Designing a minibinder against RbcX

How does a small protein grip a surface where greasy side chains lie among tyrosines, polar groups and charges? It must cover the nonpolar parts closely without burying a polar group that has no partner. That is the problem posed by this mostly helical site on RbcX, a RuBisCO chaperone from Gloeobacterales.

Target sequence: MDLKAITKATAKVLVSYLTYQAVRVVLDQLRETDPQRAIWFNQFSTAKTLQDGEAYLRELVAVDPALAMRVMTVREHLAEQVADFLPELVRTGVQQSNMDHRRQYIERTLQLESPAESEAETPND

The binder has 68 residues and meets the site with two helices and the loops near its ends.

Starting sequence: LRLSKEFKREALSTMKDDMDAQIALFRAEVEASGLSEEEQEEKMEEFEEEKRRGYERFKRLLEEHPDD

Predicted complex (target, then binder):
């Protein structure tokens, strides 16, 4: 019995489930505020299948980073609401994965805005 | 947007395997603990019940969503 493989599979299932629920919440909001975007988001989410929530988010960040940020915020909130039956490592894992996604997006955005400034800011002594 | 039957099936199987693995690991720890047989049985009953409750709650959540 490979405990690391089982723990990884369990985290993937639970994170994917929470991602699915977060997408549903955001879809319902968009249907009220931006119906064209809701149609697109539903088609994107159906075509990408939510069996792997982390892969889904990486793809969403690439095409609509603002919507991806909403999904990450909602799934973190959902993880806190249902914490009494989730393994603690999954709840803290969602928080860490969200921080990693946000950090990677911010770093890419800063590199696009100021690649020369980033290089020039190397410390001198 | 719906949760697929295939995902529900795989999720329940994965969660059951996780529960079984955690129970087996905890049993080994309890058996190595030096506790009396009565204390070991009490710890095992409590742990197994906790894990079963978590699995059944997740199963109910999956069953509340419509199938594709």
């Amino acid at each position: 019995m490979d405990l690391k493989a089982i723990t990884k599979a369990t985290a993937k299932v639970l994170v994917s489930y929470l991602t699915y629920q977060a997408v549903r919440v955001v879809l319902d909001q968009l249907r009220e505020t931006d119906p064209q975007r809701a149609i697109w988001f539903n088609q994107f989410s159906t075509a990408k299948t939510l069996q792997d929530g982390e892969a889904y988010l990486r793809e969403l960040v690439a095409v609509d980073p603002a919507l991806a940020m909403r999904v990450m915020t909602v799934r973190e909130h959902l993880a806190e609401q249902v914490a009494d039956f989730l393994p603690e490592l999954v709840r803290t894992g969602v928080q860490q994965s969200n921080m990693d996604h946000r950090r990677q997006y911010i770093e890419r955005t800063l590199q696009l805005e100021s690649p020369a400034e980033s290089e020039a800011e190397t410390p001198n002594d | 947007l719906r949760l697929s039957k295939e995902f529900k099936r795989e999720a329940l199987s994965t969660m059951k395997d996780d529960m079984d693995a955690q129970i087996a690991l905890f049993r080994a720890e309890v058996e190595a603990s030096g506790l009396s047989e009565e204390e070991q049985e009490e710890k095992m009953e409590e742990f197994e019940e906790e894990k079963r409750r978590g699995y059944e709650r997740f199963k109910r959540l999956l069953e509340e969503h419509p199938d594709d």

Every structure and effect described here comes from computational prediction, and none is measured. Each variant is built on and compared with the best design so far, called the parent sequence.

1. Problem: Would the L1G/A11R variant outcompete the parent sequence for the target? Solution: No, it is predicted to lose badly. Binder Leu1, in the opening loop, nestles against target Tyr20, Val23, Arg24, Ser45 and Leu50, while binder Ala11 only grazes target Val13. Glycine removes the leucine side chain, and arginine brings bulk and charge near a nonpolar residue. The variant has no reliable modelled placement, and either mutation could be responsible.

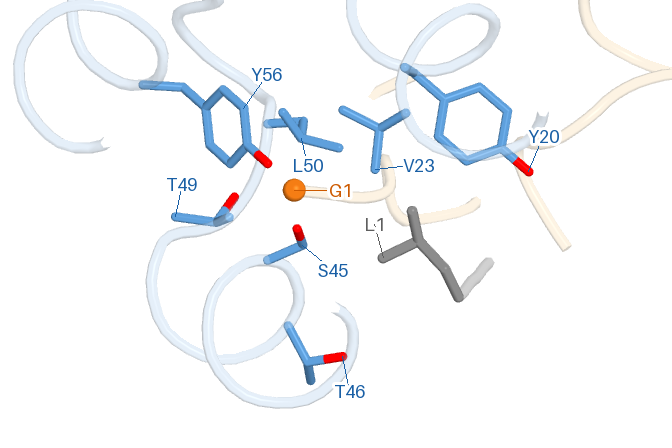
L1G is overlaid on the parent pose, with the old side chain gray, the new residue orange, and target residues including Tyr20, Val23 and Leu50 blue. These views use one predicted model apiece and draw its polar contacts as dashes; the text follows the consensus of the predictions, so the two can differ.

2. Problem: Where does R2E/L62K stand relative to the parent sequence? Solution: Behind it in predicted binding. Binder Arg2 hardly meets target Tyr20, but binder Leu62, in the second helix, rests on target Tyr17. Lysine may cover that ring less well than leucine, although the charge reversal at position 2 could also matter. The new contacts are uncertain.

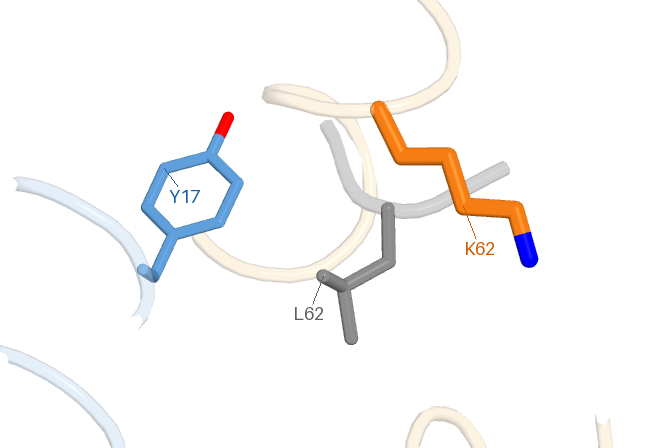
L62K is overlaid on the parent pose beside target Tyr17.

3. Problem: Does L1R improve complementarity at the interface? Solution: No, predicted binding worsens sharply, and no clear bound arrangement emerges. This time binder Leu1 changes alone. Its neighbours include target Val23, Leu50 and the positively charged Arg24, so arginine probably pays for shedding water and may also be repelled.

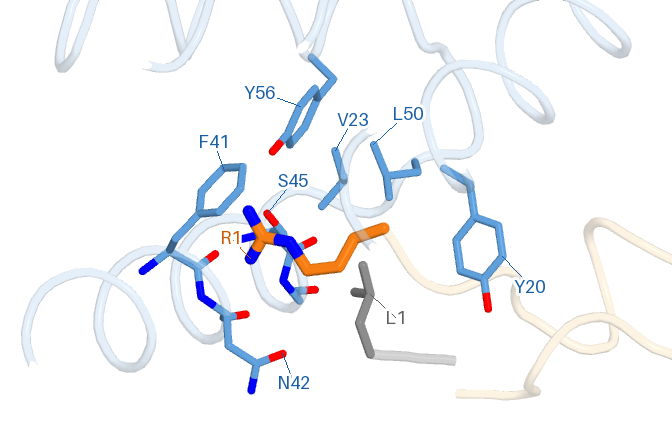
L1R is overlaid on the parent pose near target Tyr20, Val23 and Leu50.

4. Problem: Will R57V let the binder engage the target more strongly? Solution: No, it is expected to engage less strongly. In the second helix, binder Arg57 forms a salt bridge with target Asp84 and lies against Phe85 in the same target loop. The variant's placement is unresolved, but valine is short, offers aspartate no polar partner and suits helices less well, any of which could contribute.

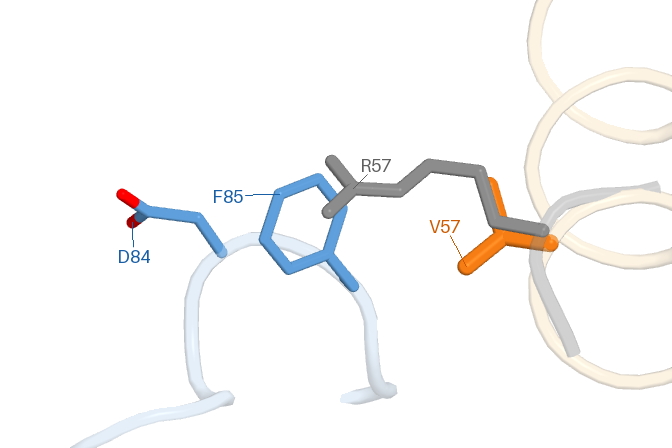
R57V is shown with target Asp84 and Phe85.

5. Problem: True or false: with R2Y/L3Y, the binder no longer binds as well as the parent sequence. Solution: True, it is predicted to bind far less well. Binder Leu3 leans on target Tyr17 and Tyr20, whereas binder Arg2 is peripheral. A rigid ring may not fit where the leucine does, but with paired mutations and no dependable structure, that remains a guess.

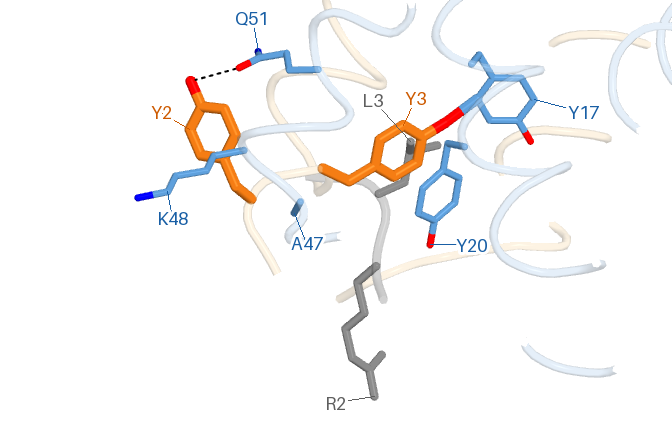
R2Y/L3Y is shown with target Tyr17, Tyr20 and Gln51.

6. Problem: Would F58Y/L62T outcompete the parent sequence? Solution: No, it is expected to lose by a wide margin. Binder Phe58 sits among target Leu14, Tyr17 and Phe85, and binder Leu62 also covers that tyrosine. Both mutations bring hydroxyl groups into this largely nonpolar cluster, plausibly without partners, though the new geometry cannot be trusted.

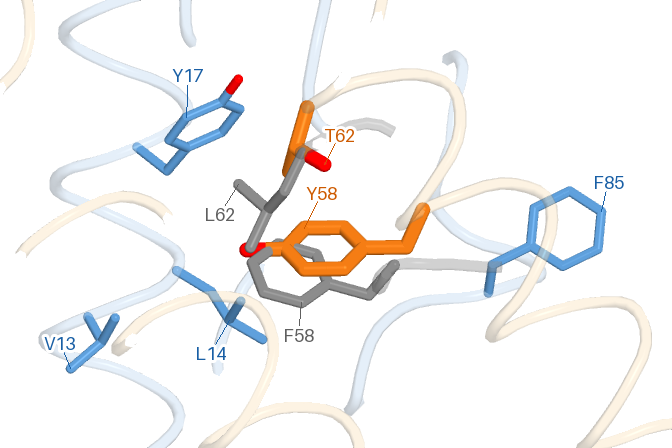
F58Y/L62T is shown with target Leu14, Tyr17 and Phe85.

7. Problem: Where does L61F stand against the parent sequence? Solution: Far behind in computed binding, with no settled pose. Binder Leu61, in the second helix, touches target Phe85. Phenylalanine is also hydrophobic, so the likely difficulty is shape: a broad, flat ring cannot always take the place of a branched chain.

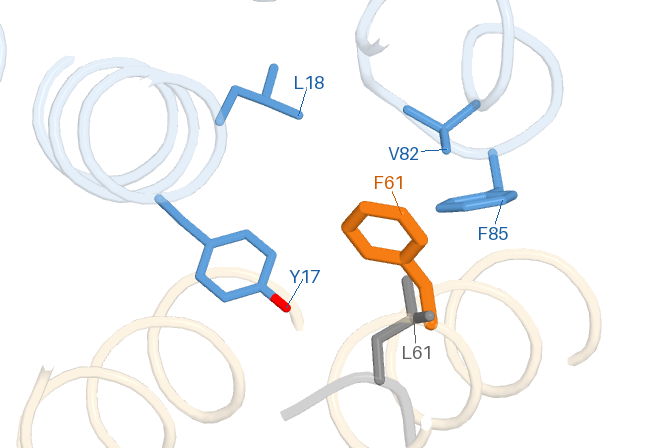
L61F is shown with target Tyr17, Leu18 and Phe85.

8. Problem: Does L1Y/M15T improve the fit to the target? Solution: No, modelled binding becomes much worse. Tyrosine may be too large for the niche that binder Leu1 fills, and threonine may fall short of target Thr10 and Leu14, which binder Met15 reaches from the first helix. The variant cannot be placed reliably, and the two effects cannot be separated.

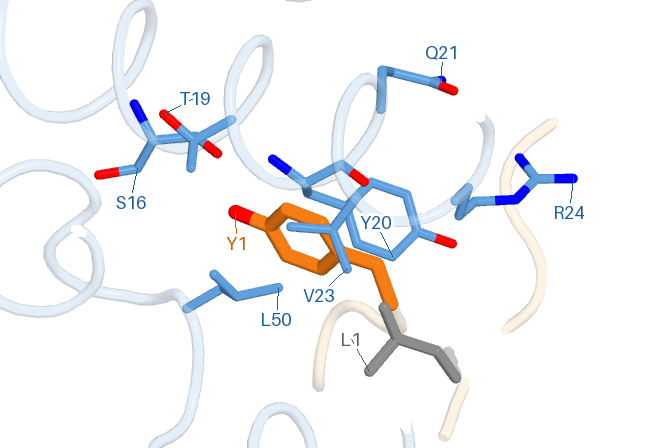
L1Y is overlaid on the parent pose near target Tyr20, Val23 and Arg24.

9. Problem: Will F7M/D17M let the binder engage more strongly? Solution: No, much less strongly, according to the prediction. Binder Phe7, in the first helix, contacts target Val13, Ser16, Tyr17 and Gln51, while binder Asp17 merely brushes target Ile6. Losing the well-surrounded ring seems the likelier cause, but neither mutation is tested alone and the methionines' contacts are unknown.

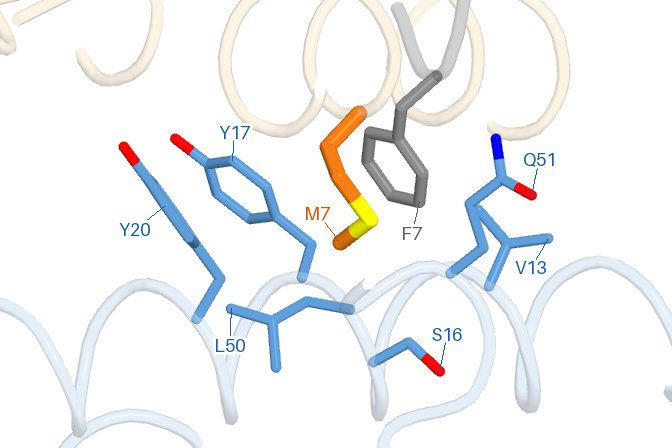
F7M is shown with target Val13, Ser16, Tyr17 and Gln51.

10. Problem: True or false: with T14V/R57H, the binder no longer binds as well as the parent sequence. Solution: False; it is predicted to bind better, and both mutations are carried forward. Binder Val14 meets target Ala9, Thr10 and Val13 just as threonine does, but a methyl in place of the hydroxyl may suit this mostly nonpolar patch. Binder His57 keeps the contact with target Phe85 and gives up the salt bridge to Asp84. That bridge is evidently dispensable here, though neither mutation can claim the gain alone.

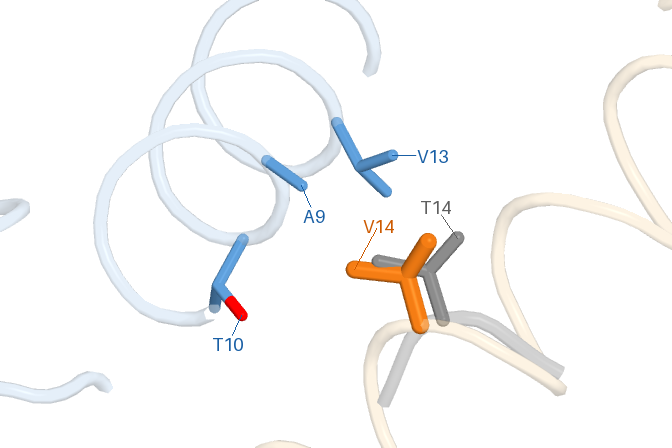
T14V is shown with target Ala9, Thr10 and Val13.

11. Problem: Would G54V/F58L outcompete the new parent sequence? Solution: No, it is predicted to lose heavily, without a well-defined complex. Binder Gly54 lies just within reach of target Phe85, and binder Phe58 presses on target Leu14 and Tyr17. Valine may crowd the first spot, or leucine may underfill the second.

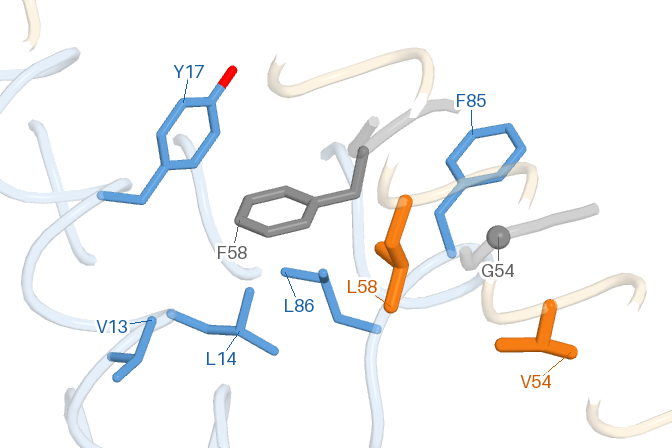
G54V/F58L is shown with target Leu14, Tyr17 and Phe85.

12. Problem: Where does L1K/F58M stand relative to the parent sequence? Solution: Far behind in predicted binding. Binder Leu1 now lies against target Tyr20, Val23, Leu27, Ser45 and Leu50, a probably unwelcoming place for lysine's charge. Methionine also removes the binder's ring beside target Leu14 and Tyr17. Both could hurt, and no trustworthy pose distinguishes them.

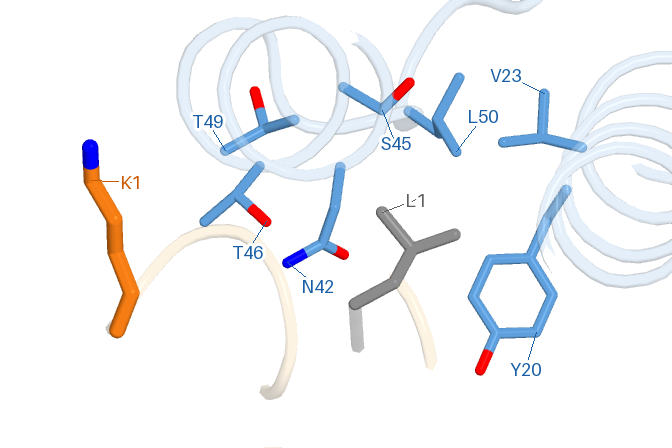
L1K is overlaid on the parent pose near target Tyr20, Val23 and Leu50.

13. Problem: Does V14L/M15A improve complementarity? Solution: No, computed binding falls steeply, leaving the binder's position in doubt. Leucine may overfill the space that binder Val14 occupies against target Ala9, Thr10 and Val13. Alanine, meanwhile, is probably too short to replace binder Met15 on target Leu14.

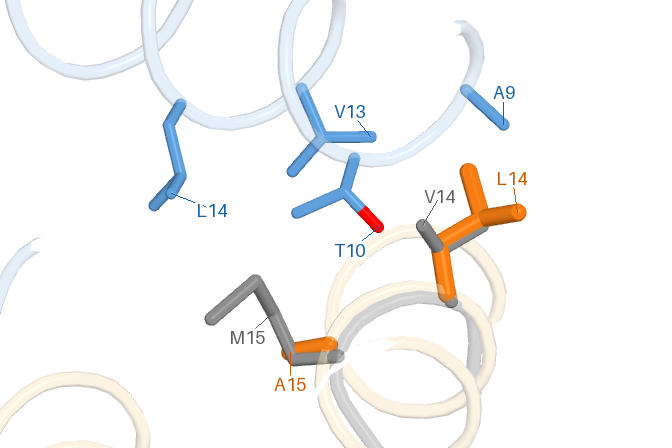
V14L/M15A is overlaid on the parent pose near target Ala9, Thr10, Val13 and Leu14.

14. Problem: Will M15R let the binder engage more strongly? Solution: No, it is expected to engage far less strongly. Binder Met15 lays a flexible, nonpolar chain on target Leu14. Arginine has ample length, so its charged, bulkier tip is the likely trouble, although its own contacts cannot be established.

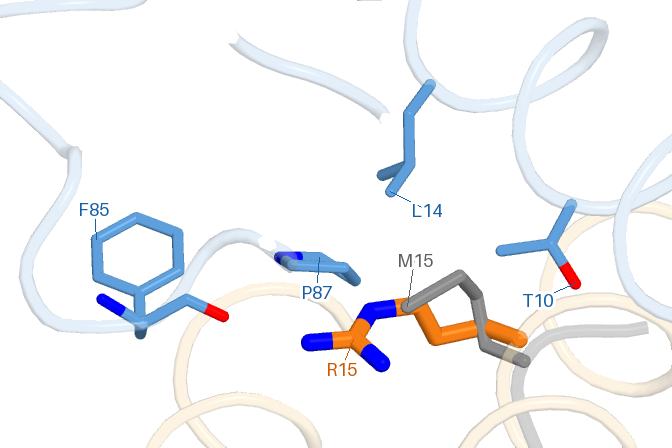
M15R is overlaid on the parent pose near target Thr10, Leu14 and Phe85.

15. Problem: True or false: with L3V/E6Q, the binder no longer binds as well as the parent sequence. Solution: True, its predicted binding is much weaker and its placement unclear. Binder Glu6 only skims target Gln51, so suspicion falls on shortening binder Leu3, which spans target Tyr17 and Tyr20. An effect of the lost charge cannot be excluded.

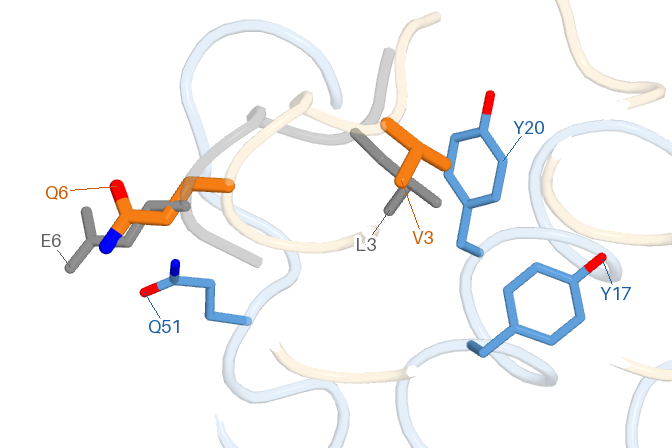
L3V/E6Q is shown with target Tyr17, Tyr20 and Gln51.

16. Problem: Would L25V/L61F outcompete the parent sequence? Solution: No, the prediction is a large loss, with no convincing pose. Binder Leu25 touches target Leu3, and binder Leu61 now rests on target Tyr17. L61F is harmful alone in variant 7 and may suffice here, so we learn little about valine at position 25.

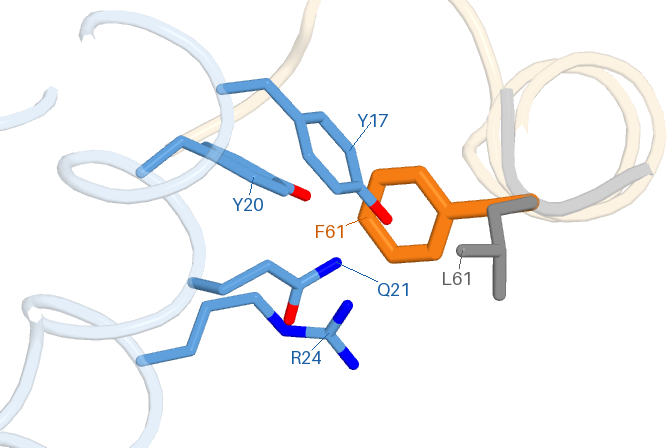
L61F is overlaid on the parent pose near target Tyr17, Tyr20 and Gln21.

17. Problem: Where does R2K stand against the parent sequence? Solution: About level in predicted binding, so the parent sequence stays. Arginine and lysine at this binder loop position both make only glancing contact with target Tyr20. Keeping the charge at the edge of the interface apparently changes little.

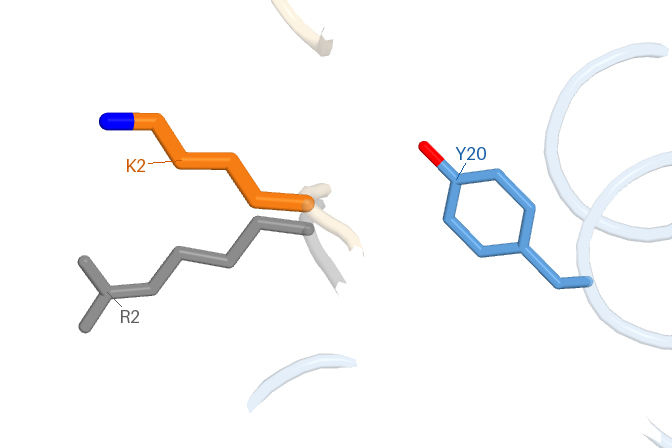
R2K is shown with target Tyr20.

18. Problem: Does F7Y/D18N improve complementarity? Solution: Yes, predicted binding improves greatly, and this variant becomes the parent sequence. Before the change, binder Phe7 touches target Ser16 and Gln51. Tyr7 keeps the ring and the Gln51 contact while adding hydrogen bonds to the backbone of target Val13 and Tyr17. Binder Asp18 simply rests on target Thr10, whereas neutral Asn18 hydrogen-bonds to it and also meets target Ile6. A partnered hydroxyl and an amide that is easier to bury than a charge could both help; their shares are unknown.

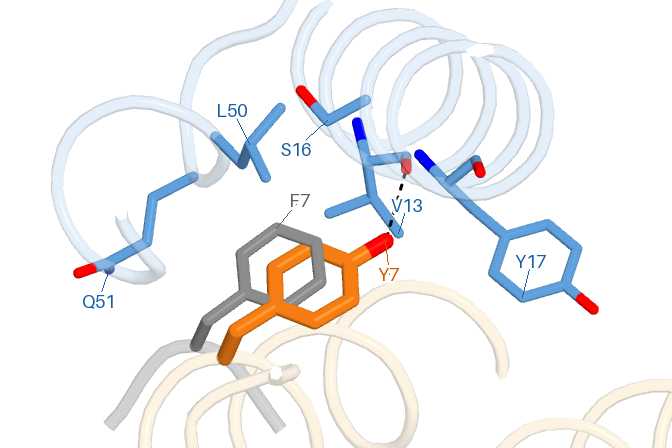
F7Y is shown with target Val13, Ser16, Tyr17 and Gln51.

19. Problem: Will H65Q let the binder engage more strongly? Solution: Yes, it is predicted to, and the mutation is kept. In the binder's closing loop, His65 hydrogen-bonds to target Gln21 and Arg24. Gln65 bonds instead to target Tyr20 and Arg24, while still lying against that tyrosine. The flexible amide may find better geometry, but the exchange of partners does not by itself explain the gain.

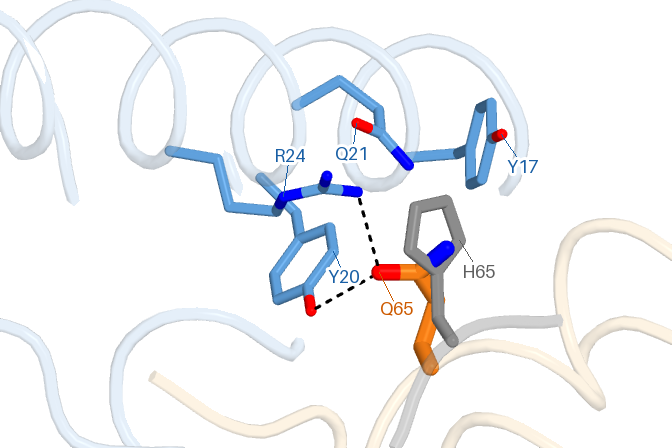
H65Q is shown with target Tyr20, Gln21 and Arg24.

The best design overall is variant 19, which carries F7Y/T14V/D18N/R57H/H65Q. It is predicted to bind far better than the starting sequence, and its interface is modelled with confidence.

Final sequence: LRLSKEYKREALSVMKDNMDAQIALFRAEVEASGLSEEEQEEKMEEFEEEKRRGYEHFKRLLEEQPDD

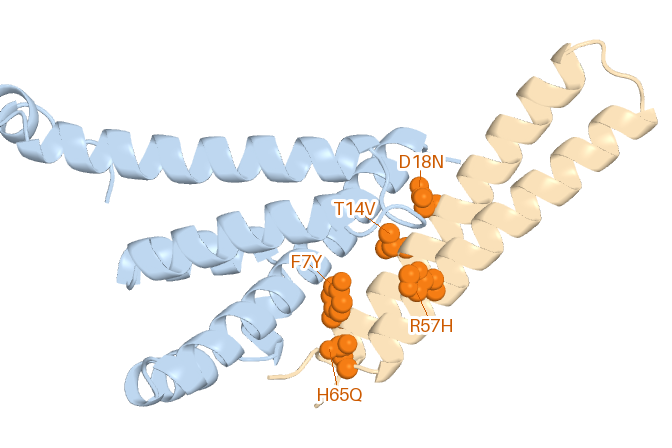
The final complex is shown with the target pale blue, the binder pale orange and the side chains that differ from the start as orange spheres.

What, then, does this target want? The predictions favor closely fitted nonpolar side chains: binder Leu1 against target Tyr20, Val23 and Leu50; binder Leu3 on target Tyr20; binder Val14 and Met15 along the target helix from Ala9 to Leu14; and binder Phe58, Leu61 and Leu62 around target Tyr17 and Phe85.

Among these, they favor polar groups that find partners without needing a charge. Binder Tyr7 reaches the target backbone, binder Asn18 meets target Thr10, and binder Gln65 meets target Tyr20 and Arg24. In the final model, binder His57 also hydrogen-bonds to target Asp84. Of the retained mutations, only H65Q is tested alone.

The predictions argue most directly against arginine at binder positions 1 and 15, phenylalanine at 61 and valine at 57. Paired mutations suggest, less firmly, that the other nonpolar contacts should keep their size and that position 7 should keep its ring. The favored approach is to preserve the shape of the hydrophobic face and adjust its polar groups to the partners the target offers.